# A helical minibinder against RNA polymerase subunit sigma-24

The target, RNA polymerase subunit sigma-24 from Verrucomicrobiae: MFVFCATDFFANMIKEIGNLHVSKDADMTNGSPPDMMQTQEQFIEWALKEYERPLIGYAQGFVHDWERARDVVQDTFIRLCQQDVAKVRDGVKTWLFTVCRNRALDVLRKDSRLVEMDEKKLGKIPANTVSASSLLEKEEMHQRLEMYLQRLTPNQREVVVLKFQQGLSYEEISRVTGLSNGNVGFLLHNALKRLREWMPRDLAESNEE

The starting design, a 76-residue minibinder: SDDDDEEDKWTEENIEKLAKKLSKLLDNEISVEEIKKMIKQFQKDHPDISFRDFSSLIIILVLLGNYLTSIYSLFR

Predicted structure:
Amino acid sequence: MFVFCATDFFANMIKEIGNLHVSKDADMTNGSPPDMMQTQEQFIEWALKEYERPLIGYAQGFVHDWERARDVVQDTFIRLCQQDVAKVRDGVKTWLFTVCRNRALDVLRKDSRLVEMDEKKLGKIPANTVSASSLLEKEEMHQRLEMYLQRLTPNQREVVVLKFQQGLSYEEISRVTGLSNGNVGFLLHNALKRLREWMPRDLAESNEE
Amino acid sequence: SDDDDEEDKWTEENIEKLAKKLSKLLDNEISVEEIKKMIKQFQKDHPDISFRDFSSLIIILVLLGNYLTSIYSLFR
């Protein structure tokens, strides 16, 4: 279970920077279910608590619509309910992200057939909820990051999101995306190199004149 | 400007400015002093990583990690 504590979160991000060049600190598992889960309902309830919110955020990156992202994740858990628990228990994290990714891509393909780019690219409207000056600075930084993420190739963007937002290891990302471990590492390094080229100048220009 | 090299150094001034920015990004849930201690410990543990590399990466990673929190707050 990932409990959001700002101190633990920040410490993990610092740790990831120190370990970007060294691959042997891959976190292979991120909360395997306890061995004492004896029923399918207990397993599904645990998986929902652990993964529903992360999966919605991941699906949002493909479909750009909160309700569609929730539908993708709902479909993902319906499919988990149809699985033999013994087959998926030890790999449920990777299984969930793989199925979620495939369903999100299916939805995206169906949206292409509608041939309409909805100008509501939709996670971004909500960033404008309040207009205090300090909130404006934070909102600007998130908007700039989002712009730079959109400049990345789809593969670069996905591996950055899976690694640093979802906490997957290189091997887990490889299994979810079908990319080789070497390709995942290459994409990640290049993506971070690009983000570092674009962001330090803009972020260093904070509004302190 | 001619002061670009000073902004790339592990000076107390640069660490303070970075810690203040990070505290704001983390909604002031971690004090500036605690963040400074963690940054200085990183410097000791990884002397080969420049301040420029560290500061750009930590800001990017903190912003990335807050993305899900921002989405979730839309539906409260």

## The site

The site is largely helical and hydrophobic. Binder helices 2 and 3 cover the target's Phe10, Ile14 and Ile17. Binder helix 4 runs from that patch into a groove lined by the target's Met141, Leu145, Leu149, Val160, Phe164, Leu192 and Leu195, with salt bridges around the edge.

All structures and binding effects described here come from calculation, not experiment. Each mutant is compared with the parent, meaning the best design so far, and substitutions always refer to the binder.

## Helix 4 and the hydrophobic groove

Leu63→Ile + Leu64→Arg is predicted to bind far more weakly. In the parent, Leu63 touches target Met141, and Leu64 sits among the target's Leu145, Leu149 and Val160. The mutant has no reliable modelled pose, but burying arginine's charge in that oily pocket is a likely cost.

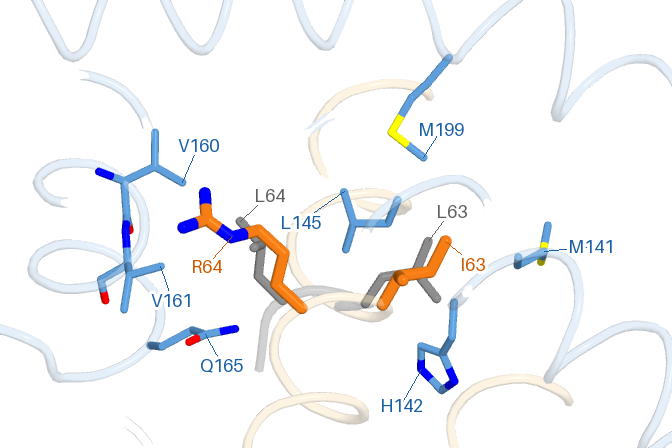
Leu64→Arg and Leu63→Ile laid onto the parent's pose near target Met141, Leu145 and Val160, with old side chains gray, new ones orange and target residues blue. In every panel, a dashed line is a polar contact in that particular model; the discussion ignores those that don't recur across predictions.

With Glu29→Val + His46→Arg + Leu57→Ala + Leu61→Ile, predicted affinity decreases sharply, and the binder cannot be placed with confidence. The parent's Leu57 and Leu61 both cover target Ile17 and reach target Leu192 and Phe164, respectively. Shortening one and reshaping the other may loosen this core, although the substitutions at 29 and 46 also alter contact residues.

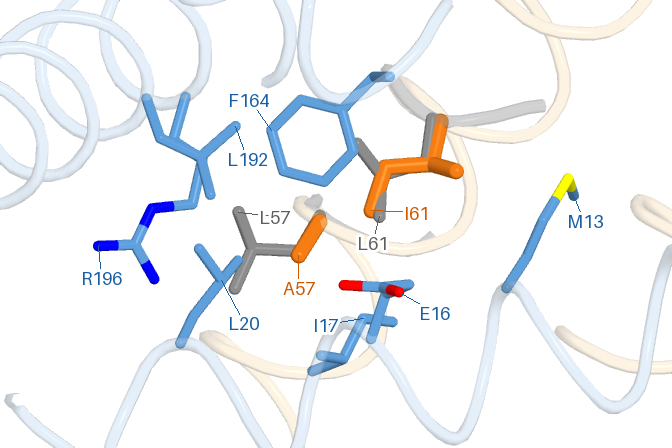
Leu61→Ile and Leu57→Ala beside target Ile17, Phe164 and Leu192.

Lys21→Tyr + Phe42→Tyr + Leu64→Phe is strongly disfavored by the calculation, which finds no convincing pose. Phe42 lies against the target's Ile14, Ile17 and Gly18, where an added hydroxyl could be hard to satisfy. A rigid ring at 64 might also crowd the pocket that holds leucine.

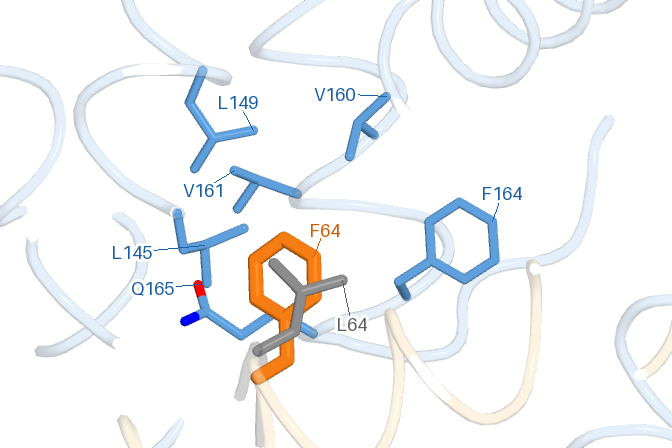
Leu64→Phe among target Leu145, Leu149 and Val160.

For Leu26→Val + Asp53→Met + Leu64→Phe, predicted affinity again falls steeply, leaving the pose uncertain. Valine has less reach toward the target's Phe9 and Phe10, and methionine cannot keep Asp53's salt bridge to target Arg196. Phe64 is shared with the previous mutant, which makes it suspect without isolating its effect.

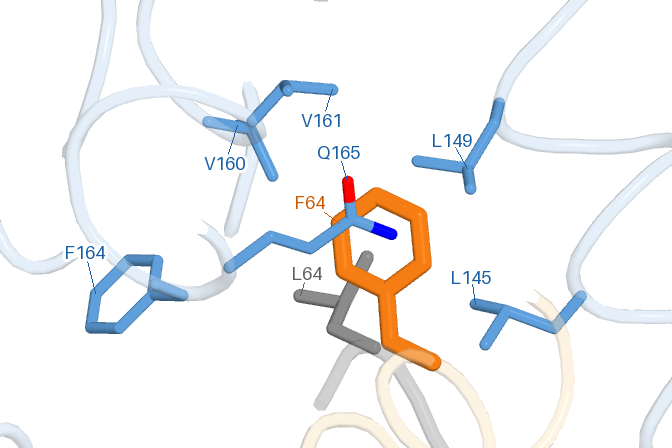
Leu64→Phe with target Leu149, Val160 and Phe164.

Leu57→Ala + Leu61→Phe + Leu68→Arg is predicted to bind much more weakly. No dependable pose emerges. Alanine probably leaves a gap where Leu57 meets the target's Ile17, Leu192 and Arg196, and a larger neighbor at 61 need not fill it. The replaced Leu68 only grazes target Gln165 and Gln166.

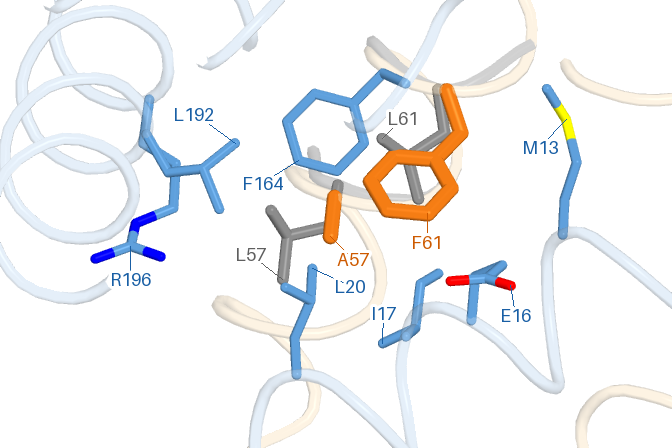
Leu61→Phe and Leu57→Ala near target Met13, Ile17 and Leu192.

The calculation disfavors Glu34→Gln + Asp53→His + Leu63→Ala. His53 hydrogen-bonds to target Arg196 in place of the salt bridge, while Ala63 still touches target Met141. The binder shifts, gaining some contacts but taking Val62 off target Phe9 and Leu64 off target Leu145. Weaker charge pairing and reduced bulk could both contribute.

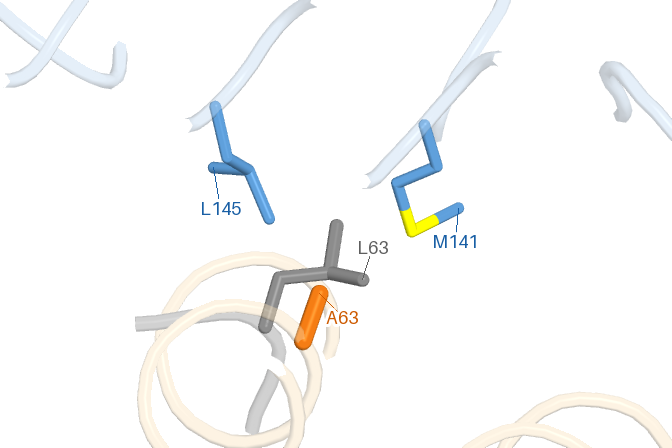
Leu63→Ala near target Met141 and Leu145, with the old binder laid onto the new pose.

## The rim and the patch around target Phe10

Lys21→Arg + Tyr72→Phe is predicted to bind more tightly. Lys21 hardly reaches target Leu203, whereas Arg21 forms a salt bridge with target Glu137 and hydrogen-bonds to the backbone of target Leu203, Ala204 and Glu205. Its guanidinium group can donate several hydrogen bonds at once, which plausibly suits this acidic rim. Phe72 keeps the contact with target Arg53 and adds target Ile56 and Trp66. Either substitution may help, and both pass into the new parent.

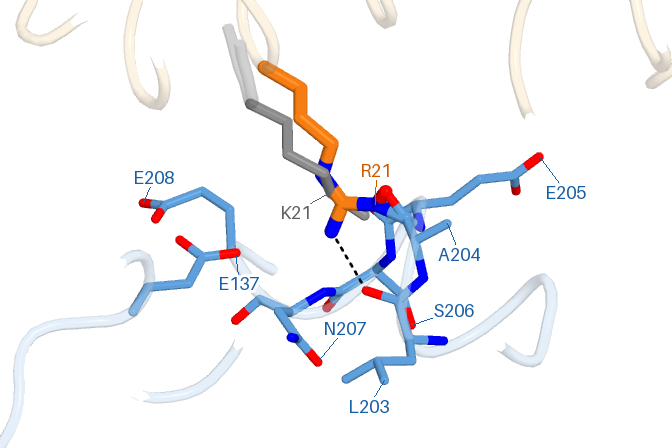
Lys21→Arg beside target Glu137, Leu203, Ala204 and Glu205.

Predicted affinity decreases with Glu29→Tyr + Ile58→Leu + Ile71→Ala. Tyr29 still meets target Ala6, and Leu58 retains isoleucine's partners, the target's Phe10, Met13, Ile14 and Ile17. The clearest local loss is at 71, where alanine gives up the packing against target Trp66, so that truncation may be responsible.

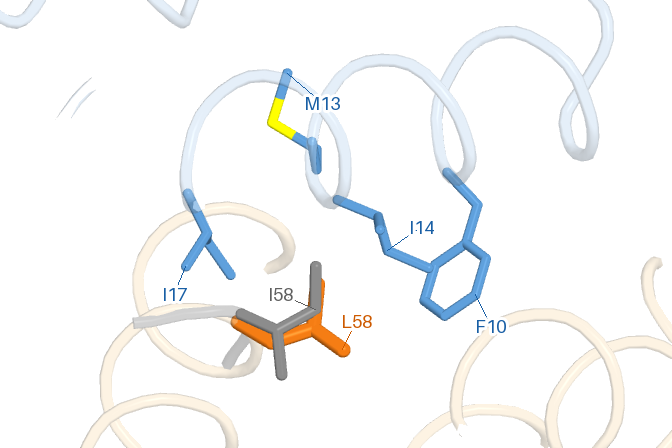
Ile58→Leu against target Phe10, Met13, Ile14 and Ile17.

Ile30→Met + Asp53→Glu + Leu57→Glu is heavily disfavored by the calculation and yields no trustworthy pose. Glu53 conserves a charge and Met30 stays hydrophobic. Glu57, however, would put a carboxylate against the target's Ile17 and Leu192, and nearby target Arg196 may not repay the cost of stripping away its water.

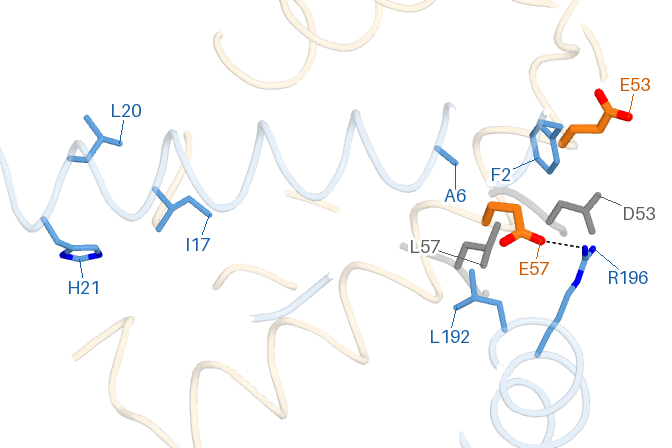
Leu57→Glu and Asp53→Glu near target Ile17, Leu192 and Arg196.

The mutant Met38→Gln + Arg76→Gln is predicted to bind more weakly. Gln38 still touches the target's Phe10 and Ala11, but a polar amide is probably a poorer partner for them than methionine. Gln76 just brushes target Arg53. Elsewhere, Arg21 loses its hydrogen bond to the backbone of target Leu203.

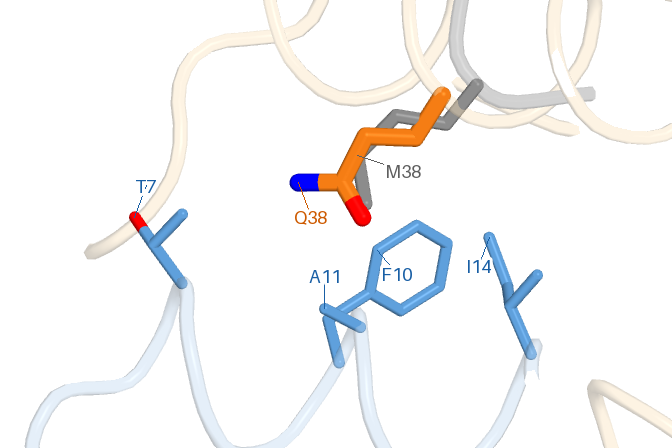
Met38→Gln beside target Phe10 and Ala11.

Asp4→Glu + Leu26→Ile + Ile49→Val + Leu61→Phe brings a large decrease in predicted affinity, with no well-defined pose. The changes look conservative, yet three reshape contact residues: Leu26 on target Phe9 and Phe10, Ile49 on target His21, and Leu61 on target Met13, Ile17 and Phe164. Small misfits may add up.

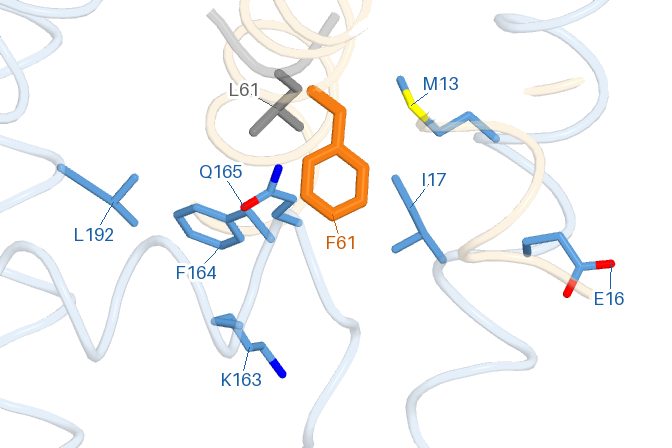
Leu61→Phe among target Met13, Ile17 and Phe164.

Ile58→Val + Leu74→Ile is disfavored by the calculation. Valine, one carbon shorter, keeps the target's Phe10 and Ile17 but loses its Met13 and Ile14. Position 74 only skims target Glu139 before and after, so thinner packing at 58 is the likelier cause.

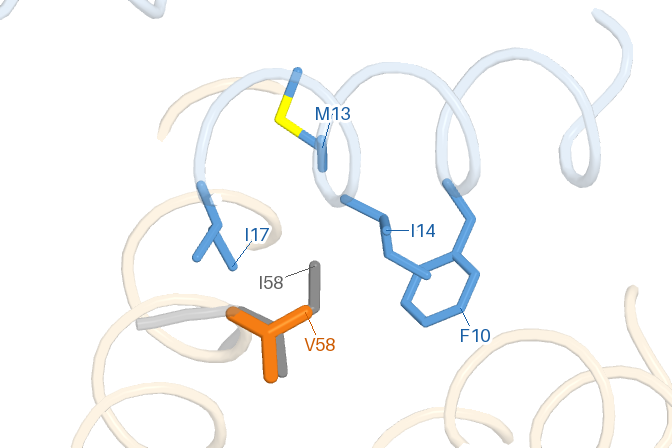
Ile58→Val facing target Phe10, Met13, Ile14 and Ile17.

## Along helix 4 to the binder's tail

With Arg52→Tyr + Leu61→Phe + Leu63→His + Leu68→Phe, the binder is predicted to bind more weakly. Phe61 extends to the target's Glu16, Leu20 and Leu192, so a ring can be accommodated here, and Phe68 settles against target Val161, Phe164 and Gln165. Tyr52 leaves target Arg201, removing both packing and a like-charge pairing. His63 keeps target Met141 but loses the packing and backbone hydrogen bond with target His142. These mixed changes point to no single cause.

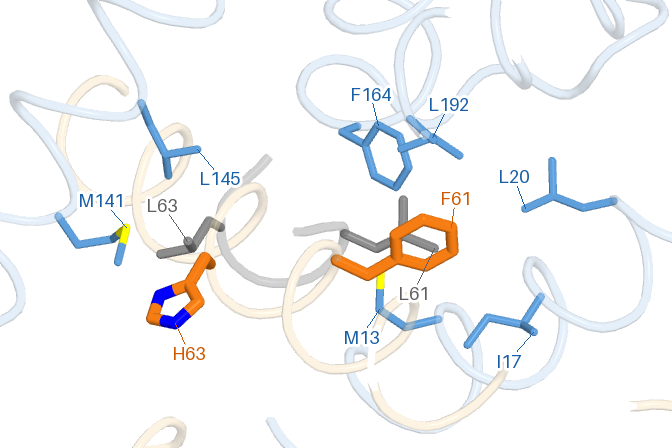
Leu61→Phe and Leu63→His with target Met13, Ile17, Met141 and Phe164.

Predicted affinity drops for Ile35→Leu + Leu63→Ser + Phe75→Glu. Leu35 stays on target Phe10. Ser63 retains only target Met141, Glu75 abandons the contact with target Trp66, and Leu64 slips off target Leu145. Trading two hydrophobic side chains for polar ones probably leaves less nonpolar surface buried.

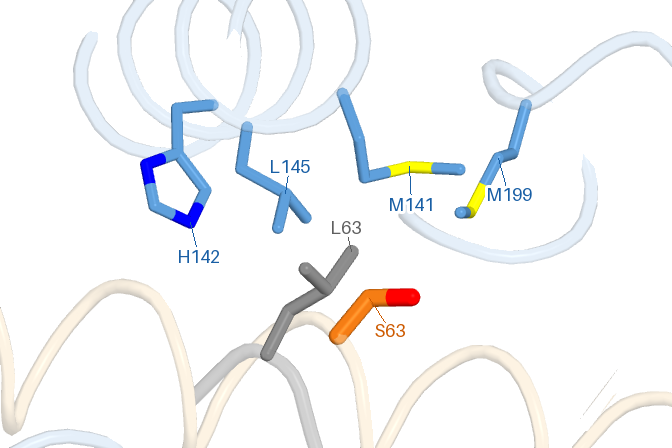
Leu63→Ser near target Met141, His142 and Leu145.

Met38→Leu + Ile59→Met + Ile60→Glu + Asn66→Tyr is predicted to bind far more weakly. Ile60 rests on the target's Leu195, Arg196 and Met199, but in the mutant's shifted pose Glu60 hydrogen-bonds to target His189 and touches target Leu192. A charge that fits poorly in the groove could drive this movement. Met59 also loses target Ala204, Leu38 loses target Ala11, and Tyr66 trades a hydrogen bond to target His142 for packing on target Phe4, Ala6 and Phe9.

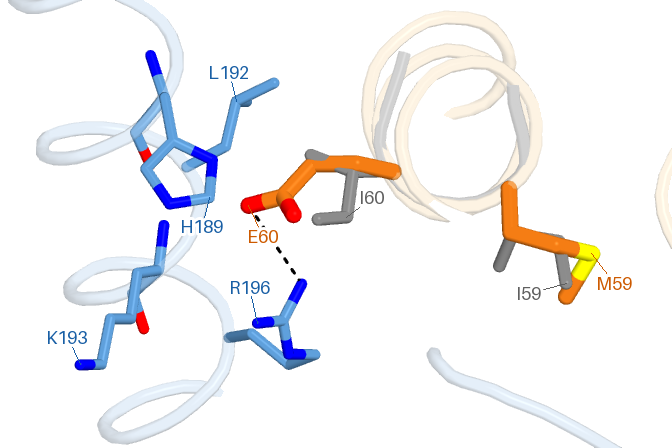
Ile60→Glu and Ile59→Met near target His189, Leu192 and Arg196, with the old binder laid onto the new pose.

Predicted affinity increases with Asn14→Arg + Ile60→Leu + Leu68→Phe + Arg76→Gln. Where Leu68 makes only glancing contacts, Phe68 packs against the target's Leu149, Val160, Val161, Phe164 and Gln165, apparently filling available hydrophobic space. Leu60 lies on target Leu192 and Leu195, Gln76 rests on target Arg53, and Arg14 makes no lasting contact. Phe68 and Gln76 each appear earlier in a disfavored mutant, so neither guarantees a gain. All four substitutions are carried forward.

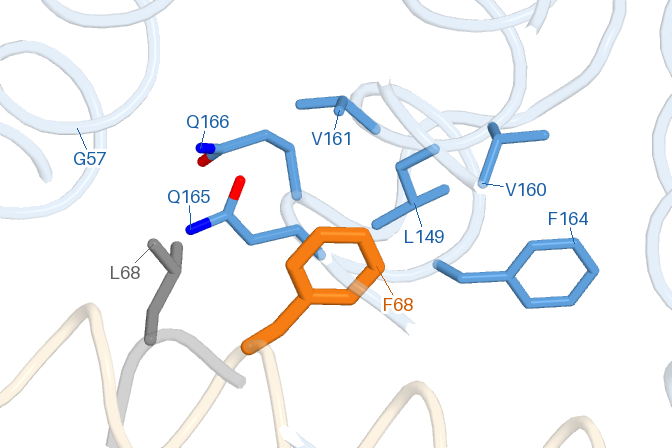
Leu68→Phe among target Leu149, Val160, Val161, Phe164 and Gln165.

The calculation strongly disfavors Glu7→Phe + Ile30→Arg + Tyr67→Phe + Phe72→Leu. Arg30 loses isoleucine's hold on the target's Ala6, Thr7 and Phe10, and Leu72 leaves target Pro54. The binder moves: Phe67 meets target Val22 and Phe164 instead of target His142, Leu145, Glu146 and Leu149, while Leu22 and Leu26 come off target Phe10. Phe7 gains target Ala204 and Glu205, apparently too little compensation. A charge on the hydrophobic patch is one plausible trigger.

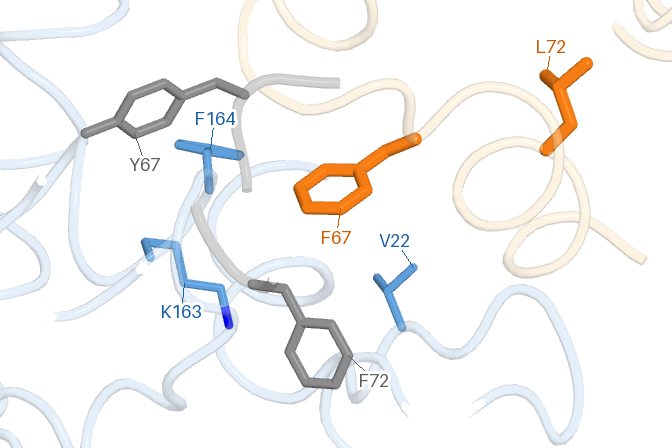
Tyr67→Phe and Phe72→Leu with target Val22, Lys163 and Phe164, the old binder laid onto the new pose.

Leu63→Tyr + Thr69→Arg + Leu74→Ser is favored by the calculation. Tyr63 keeps target Met141 and adds target Asp202 and Leu203, suggesting that its long ring spans a gap that the smaller residues tried here cannot. Arg69 gains packing on target Phe4, where threonine has no steady partner, and Ser74 gives up a contact with target Val130. The credit cannot be divided, and all three are kept.

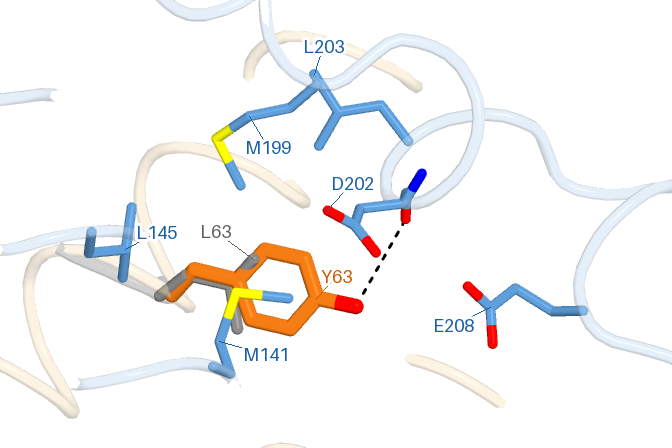
Leu63→Tyr beside target Met141, Asp202 and Leu203.

## The whole interface

That last mutant is the best design overall, with a confidently modelled interface, and is predicted to bind far more tightly than the starting design. It carries Asn14→Arg + Lys21→Arg + Ile60→Leu + Leu63→Tyr + Leu68→Phe + Thr69→Arg + Tyr72→Phe + Leu74→Ser + Arg76→Gln.

Its sequence: SDDDDEEDKWTEERIEKLAKRLSKLLDNEISVEEIKKMIKQFQKDHPDISFRDFSSLIILLVYLGNYFRSIFSSFQ

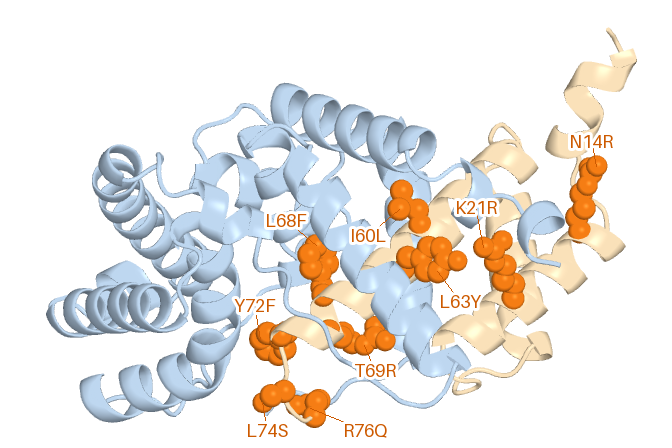
The final complex, with the target pale blue, the binder pale orange and side chains that differ from the start shown as orange spheres.

The predictions favor a continuous hydrophobic core. Binder Leu22, Leu26, Ile30, Ile35, Met38 and Ile58 surround target Phe10, while Phe42, Phe54, Leu57 and Leu61 cover target Ile17. Leucines at 60 and 64 continue the packing onto target Leu195 and Leu149. Toward the end of helix 4 the calculation favors designs with aromatic rings: Tyr63 reaching from target Met141 to Leu203, Tyr67 along target Leu145, Phe68 against target Val160 and Phe164, and Phe72 on target Arg53 and Pro54.

At the rim, the favored design uses well-matched polar groups. Arg21 hydrogen-bonds to the backbone of target Asp202 and Ala204, and Asp27 and Asp53 pair with target Lys138 and Arg196, respectively.

Because substitutions always come in groups, the warnings remain inferences. The predictions argue against charges at binder positions 30, 57, 60 and 64, smaller side chains at 57, 58 and 63, a polar group at 38, and replacing leucine with phenylalanine at 61 or 64.